Researcher: The target is a DsrE/DsrF-like family protein from Methylacidimicrobium.

Target sequence: MPGPPSPKQICLLLTVDRRSERFASFLQALEERRKQGDLVYLYCLDEGIREIDSFIPQAGPQLRLFGCAYAAMRRSLPRNPEVLYGGLGLLADLISGTDELLAF

Starting minibinder: MKRFDVDVSDFEENFGSVDELIEEIKKLAKEGKIEEALKLLKLLIALAEEKISEEDKKTMDKVYDLFEKKGLEEFAFGFLALFSYFILN

Predicted structure:
Amino acid sequence: MPGPPSPKQICLLLTVDRRSERFASFLQALEERRKQGDLVYLYCLDEGIREIDSFIPQAGPQLRLFGCAYAAMRRSLPRNPEVLYGGLGLLADLISGTDELLAF
Amino acid sequence: MKRFDVDVSDFEENFGSVDELIEEIKKLAKEGKIEEALKLLKLLIALAEEKISEEDKKTMDKVYDLFEKKGLEEFAFGFLALFSYFILN
Repeated sequence: MPGPPSPKQICLLLTVDRRSERFASFLQALEERRKQGDLVYLYCLDEGIREIDSFIPQAGPQLRLFGCAYAAMRRSLPRNPEVLYGGLGLLADLISGTDELLAF
Repeated sequence: MKRFDVDVSDFEENFGSVDELIEEIKKLAKEGKIEEALKLLKLLIALAEEKISEEDKKTMDKVYDLFEKKGLEEFAFGFLALFSYFILN
């Protein structure tokens, strides 16, 4: 099969914080897809919401940041204007609107 | 999801709190016991049934189906359980 000719839109789901072994796998996937020039939509939920602020400096056209409003509220985390917060509908839109979904 | 398909007394007999139920759902999903995790998720949703709109229930089904088609059910359970817990509290 020929290799992909153009960048993909990738939804990355992050459910764990930096203490998890899966966080390292997430970082590897994020860096790999950014190097490929893919458009990354990062959705953080559960414990992953704790990490979303650390990615704000990287936010831009190729890395869009989304957060679970419920996860942030329950953890009393402030909302940042560079992050779009939502729930079920936002997640469904991201999964349906991207070419790939990777979860950690 | 139908109320008479799930008996909420199972919650009272088996779990001391909604938090405990959520953690068991997540554990079962992580262990690959998808049908058992789904049964408990339906129990959690039934506990919140009157607080969850019909539109939200349809969206929850859509989200589950999207994850299932990609073989990522484990992550759907965590999200759906958290949503249901927020509605209960």

Modeller: Every structure and outcome here comes from a computer prediction of the interface, with nothing measured in a lab.

Researcher: What does Leu80→Lys do in the binder's fifth helix?

Modeller: Computed binding goes down sharply. Leu80 only grazes the target's Leu88, and the mutant has no reliable placement on the target. So light a contact hardly explains the loss, though a charge may disturb the binder's own packing. The start remains the running best.

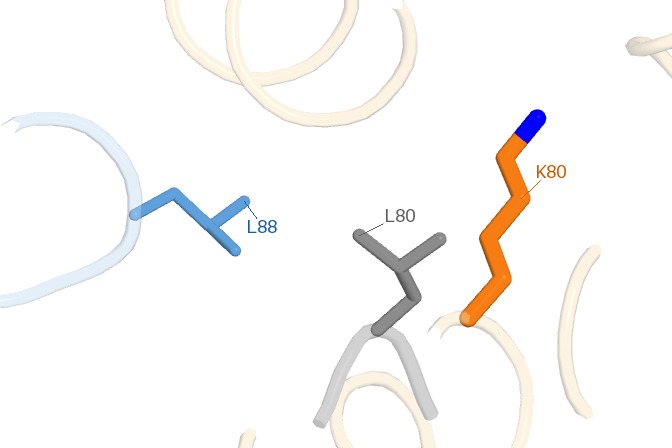
Leu80→Lys beside target Leu88, with the old side chain gray, the new one orange and target residues blue. The close-ups each come from a single predicted structure, whose polar contacts are dashed; only those that persist from model to model count as bonds in the text.

Researcher: And Phe67→Trp, in the fourth helix?

Modeller: It ranks far lower. Phe67 sits in a hydrophobic patch formed by the target's Leu13, Leu91, Ile95 and Leu101. With tryptophan the bound arrangement becomes uncertain, suggesting that the larger ring does not fit. Phenylalanine stays.

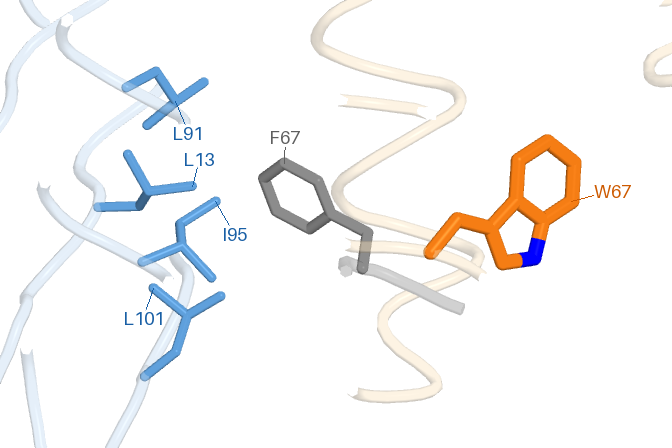
Phe67→Trp laid onto the earlier design's pose, with target Leu13, Leu91, Ile95 and Leu101.

Researcher: How about Lys26→Phe, in the second helix?

Modeller: That is predicted to weaken binding, so it is dropped. Lys26 forms a salt bridge with the target's Asp46, which an uncharged ring cannot do. That is a plausible cause, although the mutant's own contacts cannot be read with confidence.

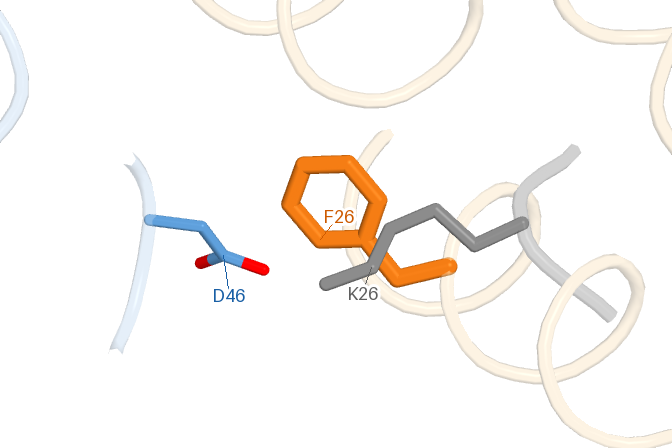
Lys26→Phe beside target Asp46.

Researcher: What happens with Phe86→Pro, near the end of the fifth helix?

Modeller: Computed binding goes down. Phe86 rests against the target's Tyr70 and Met73, and no dependable complex emerges with proline. Proline both removes the aromatic surface and tends to break helices, and either could matter. Phe86 is retained.

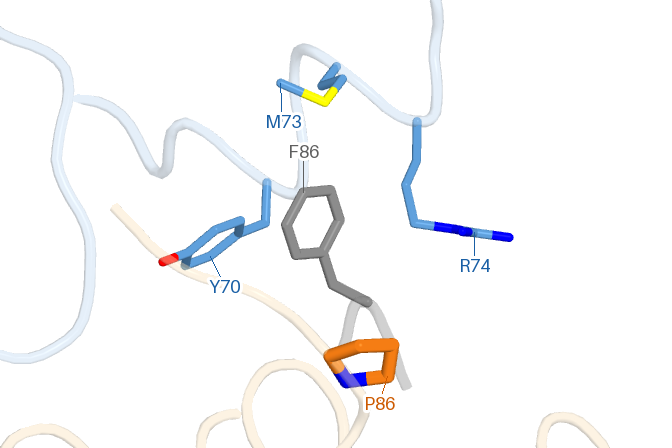
Phe86→Pro overlaid on the earlier design's pose, with target Tyr70, Met73 and Arg74.

Researcher: Suppose Lys30→Gln and Leu72→Arg come together?

Modeller: The pair is computed to be strongly unfavorable and is set aside. Lys30, in the second helix, has no lasting target contact, while Leu72, in the fifth, lies against the target's Leu101 and Ala103. The mutant's placement is uncertain. A charge on that nonpolar strand surface is the likelier cause, but the two effects are not separated.

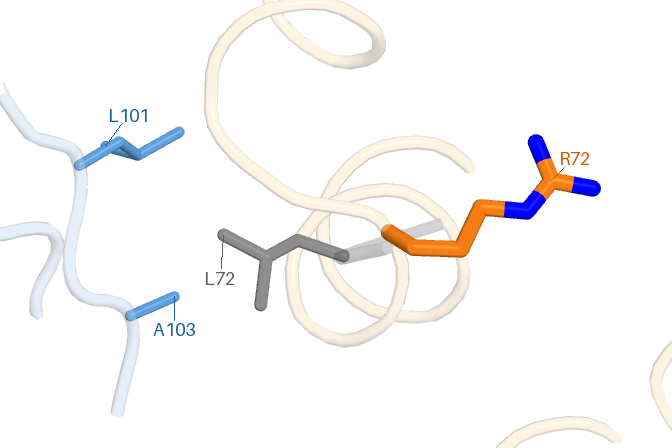
Leu72→Arg laid onto the earlier design's pose, with target Leu101 and Ala103.

Researcher: What about Leu72→Ile alone?

Modeller: It also ranks far below the running best, which is still the start. Isoleucine is just as nonpolar, yet the fit against the target's Leu101 and Ala103 gives way to an uncertain complex. Shape probably matters here, since isoleucine branches closer to the backbone than leucine.

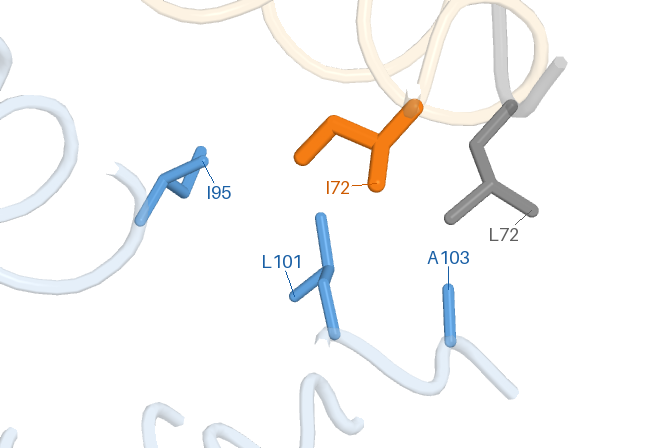
Leu72→Ile overlaid on the earlier design's pose, with target Ile95, Leu101 and Ala103.

Researcher: How does Tyr85→Trp fare, in the fifth helix?

Modeller: Computed binding goes up greatly, and this mutant becomes the running best. Tyrosine only brushes the target's Arg74, whereas tryptophan lies against both Met73 and Arg74. Its broader ring likely covers more of those long side chains. Elsewhere, binder Asp56 gains contact with target Leu88, and binder Phe79 with target Tyr70.

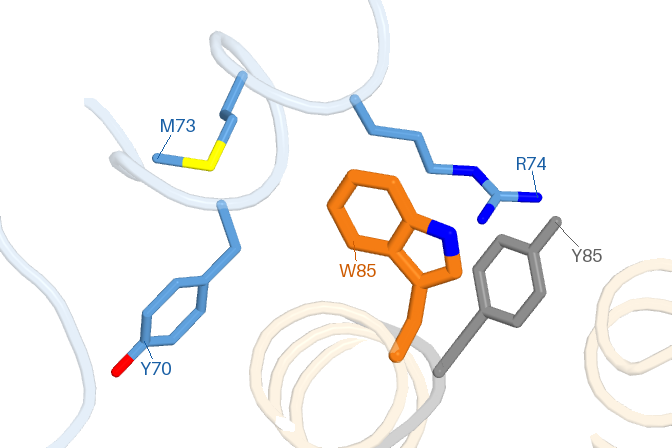
Tyr85→Trp with target Tyr70, Met73 and Arg74.

Researcher: On that background, what do Lys42→Ser and Thr59→Met do?

Modeller: Together they are predicted to strengthen binding, and both join the running best. Position 42, in the third helix, has no persistent target contact either way. Position 59, in the fourth, meets the target's Leu88 before and after. Methionine's longer, nonpolar side chain may fit that leucine better, but neither mutation can be credited alone.

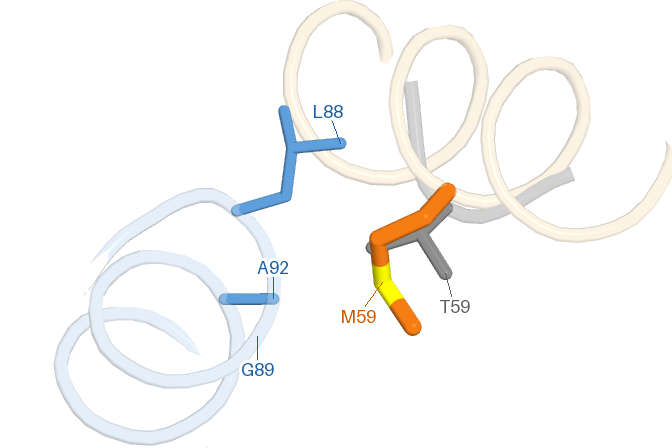
Thr59→Met with target Leu88, Gly89 and Ala92.

Researcher: And Lys62→Met with Leu66→Glu, both in the fourth helix?

Modeller: That mutant ranks much lower, so neither is kept. Lys62 skims the target's Ala92 and Ser96, and methionine skims only Ala92. Leu66 covers the target's Ala92 and Ile95, while glutamate keeps only Ile95. Binder Asp56 also loses target Leu88, and binder Lys70 loses target Ile95. A carboxylate probably suits this nonpolar patch poorly, though Met62 may contribute.

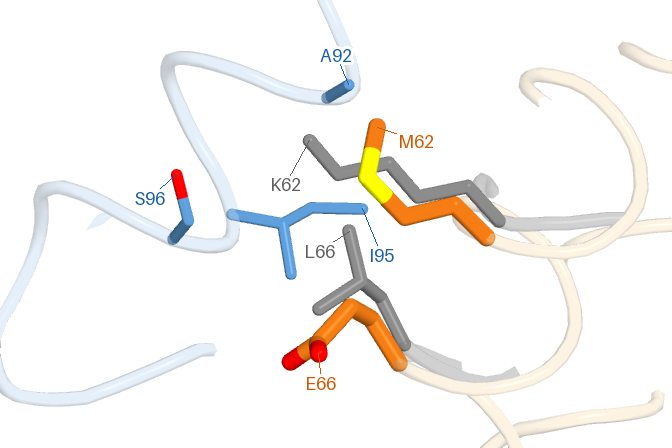
Leu66→Glu and Lys62→Met with target Ala92, Ile95 and Ser96.

Researcher: What does Leu66→Trp give?

Modeller: A large drop in computed binding. Tryptophan keeps the target's Ile95 and reaches Leu101, but leaves Ala92. The binder's Asp56, Lys70 and Leu72 lose their respective contacts with target Leu88, Ile95 and Ala103. The bulky ring seems to unsettle the surrounding fit, and it is not adopted.

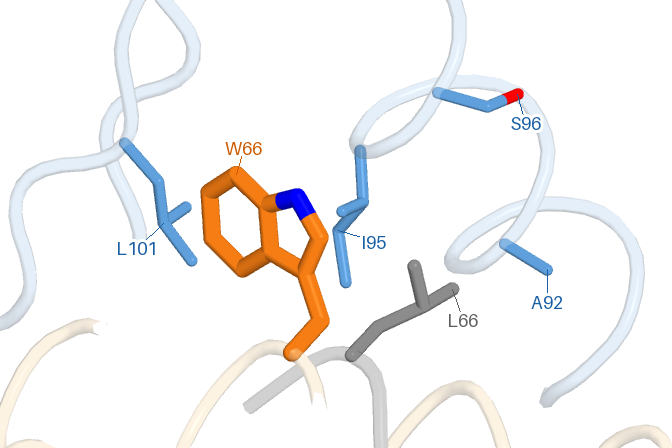
Leu66→Trp with target Ala92, Ile95, Ser96 and Leu101.

Researcher: And Leu66→Ile?

Modeller: It ranks lower, though less severely. Isoleucine still touches the target's Ala92 and Ile95. Binder Lys26 and Phe75 gain packing against target Asp46 and Arg22 respectively, but Asp56 and Lys70 again lose target Leu88 and Ile95. Leucine stays, apparently the best match in shape and chemistry among the residues tried here.

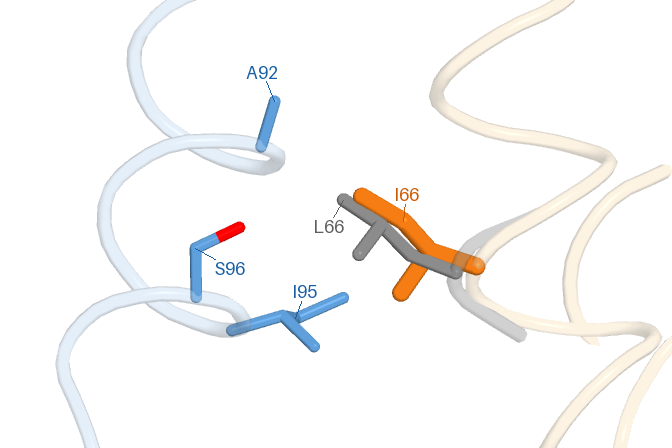
Leu66→Ile with target Ala92, Ile95 and Ser96.

Researcher: Returning to position 85, what about Trp85→Thr?

Modeller: That is computed to be unfavorable. Threonine loses the target's Met73 and scarcely reaches Arg74. Binder Phe75 gains target Arg22, while Asp56 leaves target Leu88. The result fits the idea that this site rewards a broad side chain, and Trp85 remains.

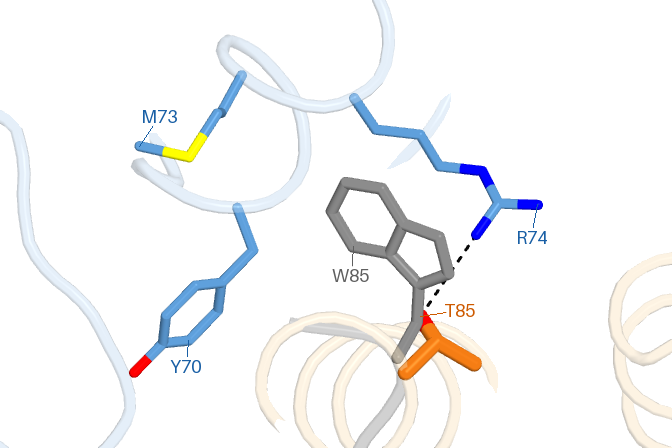
Trp85→Thr with target Tyr70, Met73 and Arg74.

Researcher: How do Asp56→Trp and Trp85→Asp do together?

Modeller: They are predicted to weaken binding greatly, and neither is carried forward. Position 56, in the fourth helix, still touches target Leu88. Asp85 trades the ring's packing for a hydrogen bond to the target's Tyr70 and a salt bridge with Arg74. Among other shifts, binder Met59 gains target Gly89, while Met60 loses target Leu88 and Leu72 loses target Ala103. The polar bonds may not repay the lost packing, or Trp56 may crowd its neighbors.

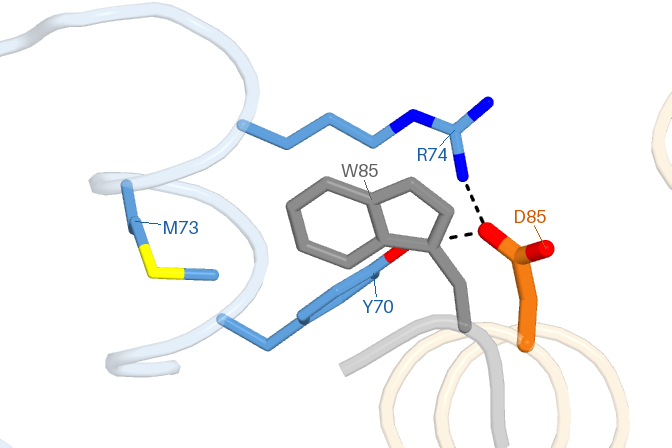
Trp85→Asp with target Tyr70, Met73 and Arg74.

Researcher: What is the effect of Glu74→Tyr, in the fifth helix?

Modeller: Computed binding goes down, so glutamate stays. Glu74 pairs with the target's Arg22 in the starting design, but has no consistent partner in the running best, and tyrosine finds none either. Binder Lys70 loses target Ile95, but the contacts offer no clear explanation.

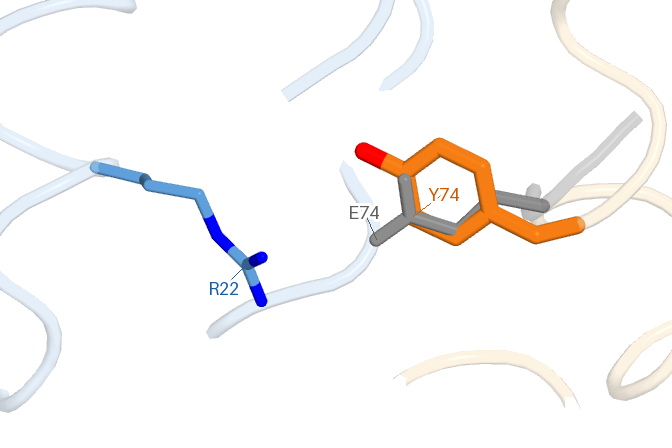
Glu74→Tyr with target Arg22.

Researcher: And next to it, Phe75→Gly?

Modeller: The mutant ranks far lower and is discarded. Phe75 lies on the target's strand residues Ala103 and Phe104, and glycine has no side chain to replace it. Binder Asp56, Phe79 and Leu82 also lose target Leu88, Tyr70 and Ala71 respectively. Lost nonpolar contact and a more flexible helix could both contribute.

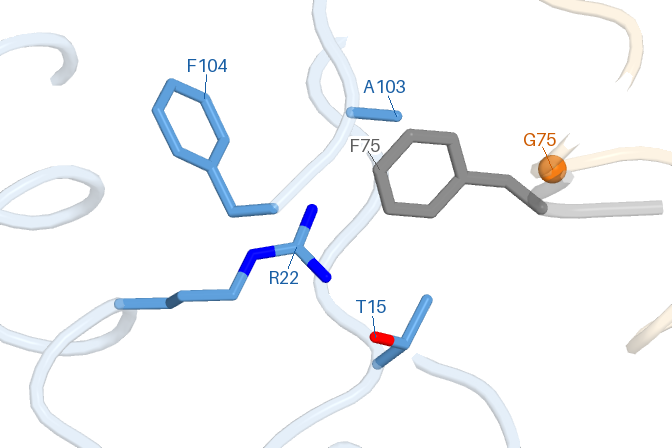
Phe75→Gly with target Thr15, Arg22, Ala103 and Phe104.

Researcher: Further along that helix, what does Phe83→Ile do?

Modeller: It is computed to be highly unfavorable, so Phe83 stays. Both side chains touch the target's Tyr70 and Leu88. Binder Leu82 gains target Tyr70, but Phe79 loses it, and Asp56 loses target Leu88. A flat ring may fill this space in a way that a shorter, branched side chain cannot.

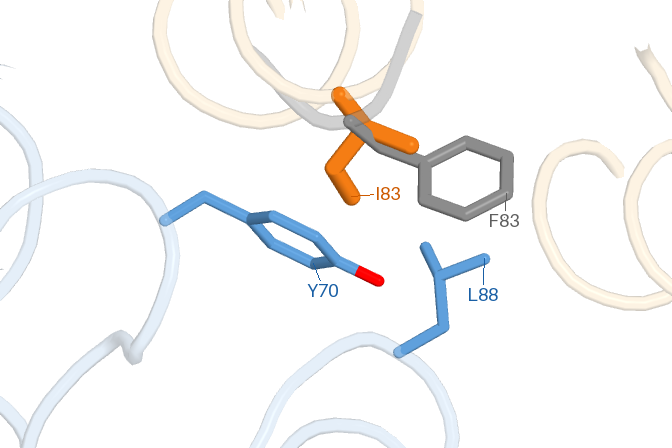
Phe83→Ile with target Tyr70 and Leu88.

Researcher: What about its neighbor, Leu82→Asp?

Modeller: That is predicted to strengthen binding greatly, making it the running best. Leucine rests against the target's Ala71 and Arg74. Aspartate touches Tyr70 and Ala71 and forms salt bridges with the target's Arg74 and Arg75. Pairing with those arginines appears to outweigh the nearby negative charge of target Asp46. Binder Ile22 gains target Arg74 and Phe75 gains target Arg22, although Lys70 loses target Ile95 and Lys26 approaches the like-charged Arg74.

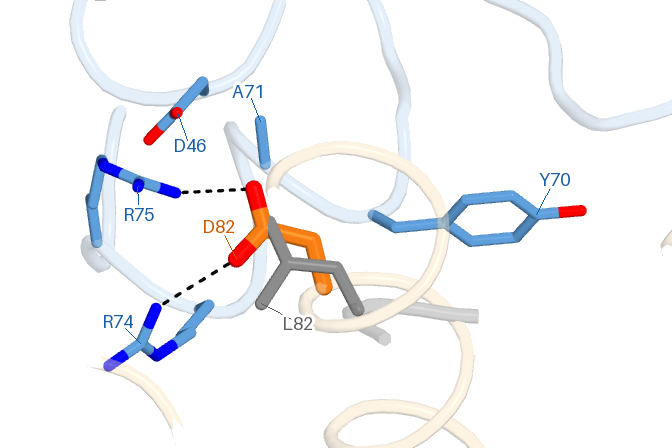
Leu82→Asp with target Asp46, Tyr70, Ala71, Arg74 and Arg75.

Researcher: And Phe86→Tyr?

Modeller: Computed binding is essentially unchanged. Either ring lies against the target's Tyr70 and Met73, so the added hydroxyl seems to matter little. The running best keeps phenylalanine.

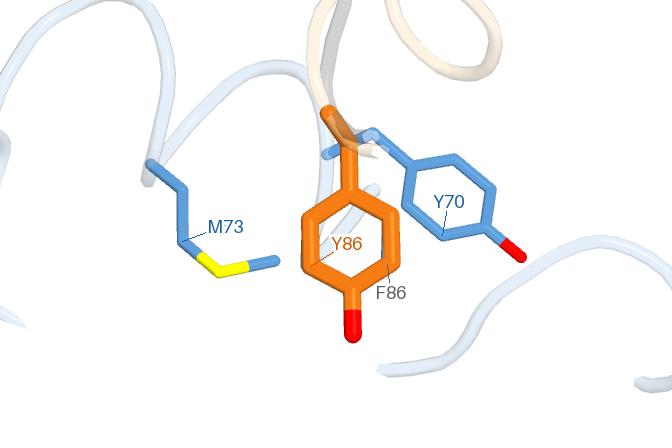
Phe86→Tyr with target Tyr70 and Met73.

Researcher: Which design ranks highest overall?

Modeller: The one carrying Lys42→Ser, Thr59→Met, Leu82→Asp and Tyr85→Trp. It ranks far above the start, and its interface is predicted with confidence.

Final sequence: MKRFDVDVSDFEENFGSVDELIEEIKKLAKEGKIEEALKLLSLLIALAEEKISEEDKKMMDKVYDLFEKKGLEEFAFGFLADFSWFILN

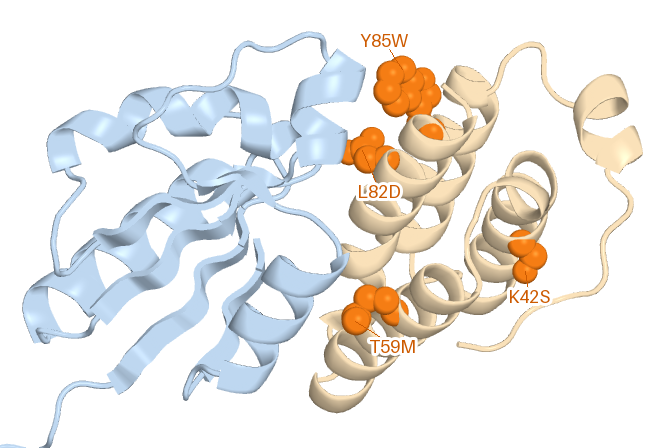
The whole final complex, with the target pale blue, the binder pale orange and side chains that differ from the start as orange spheres.

Researcher: So what does this target want from a binder?

Modeller: The predictions favor a closely fitted nonpolar face on the binder's fourth and fifth helices. That means leucine at 66 against target Ala92 and Ile95, phenylalanine at 67 against target Leu13, Leu91 and Ile95, and Leu72 and Phe75 along the target strand bearing Leu101, Ala103 and Phe104. Binder Met59, Met60, Val63, Phe79 and Phe83 surround target Leu88, though positions 60, 63 and 79 are untested.

Around the target's Tyr70, Met73 and Arg74, the predictions favor tryptophan at binder position 85 and either phenylalanine or tyrosine at 86. They also favor well-placed charges, with aspartate at 82 facing target Arg74 and Arg75, and lysine at 26 facing target Asp46. Leu80 and Glu74 rank above their replacements, for less clear reasons.

They argue against charges on the nonpolar face, tryptophan at 66 or 67, isoleucine at 66, 72 or 83, and glycine or proline in place of interface rings. Even a mutation that keeps the same target partners can lower computed binding, so shape appears to matter alongside hydrophobicity.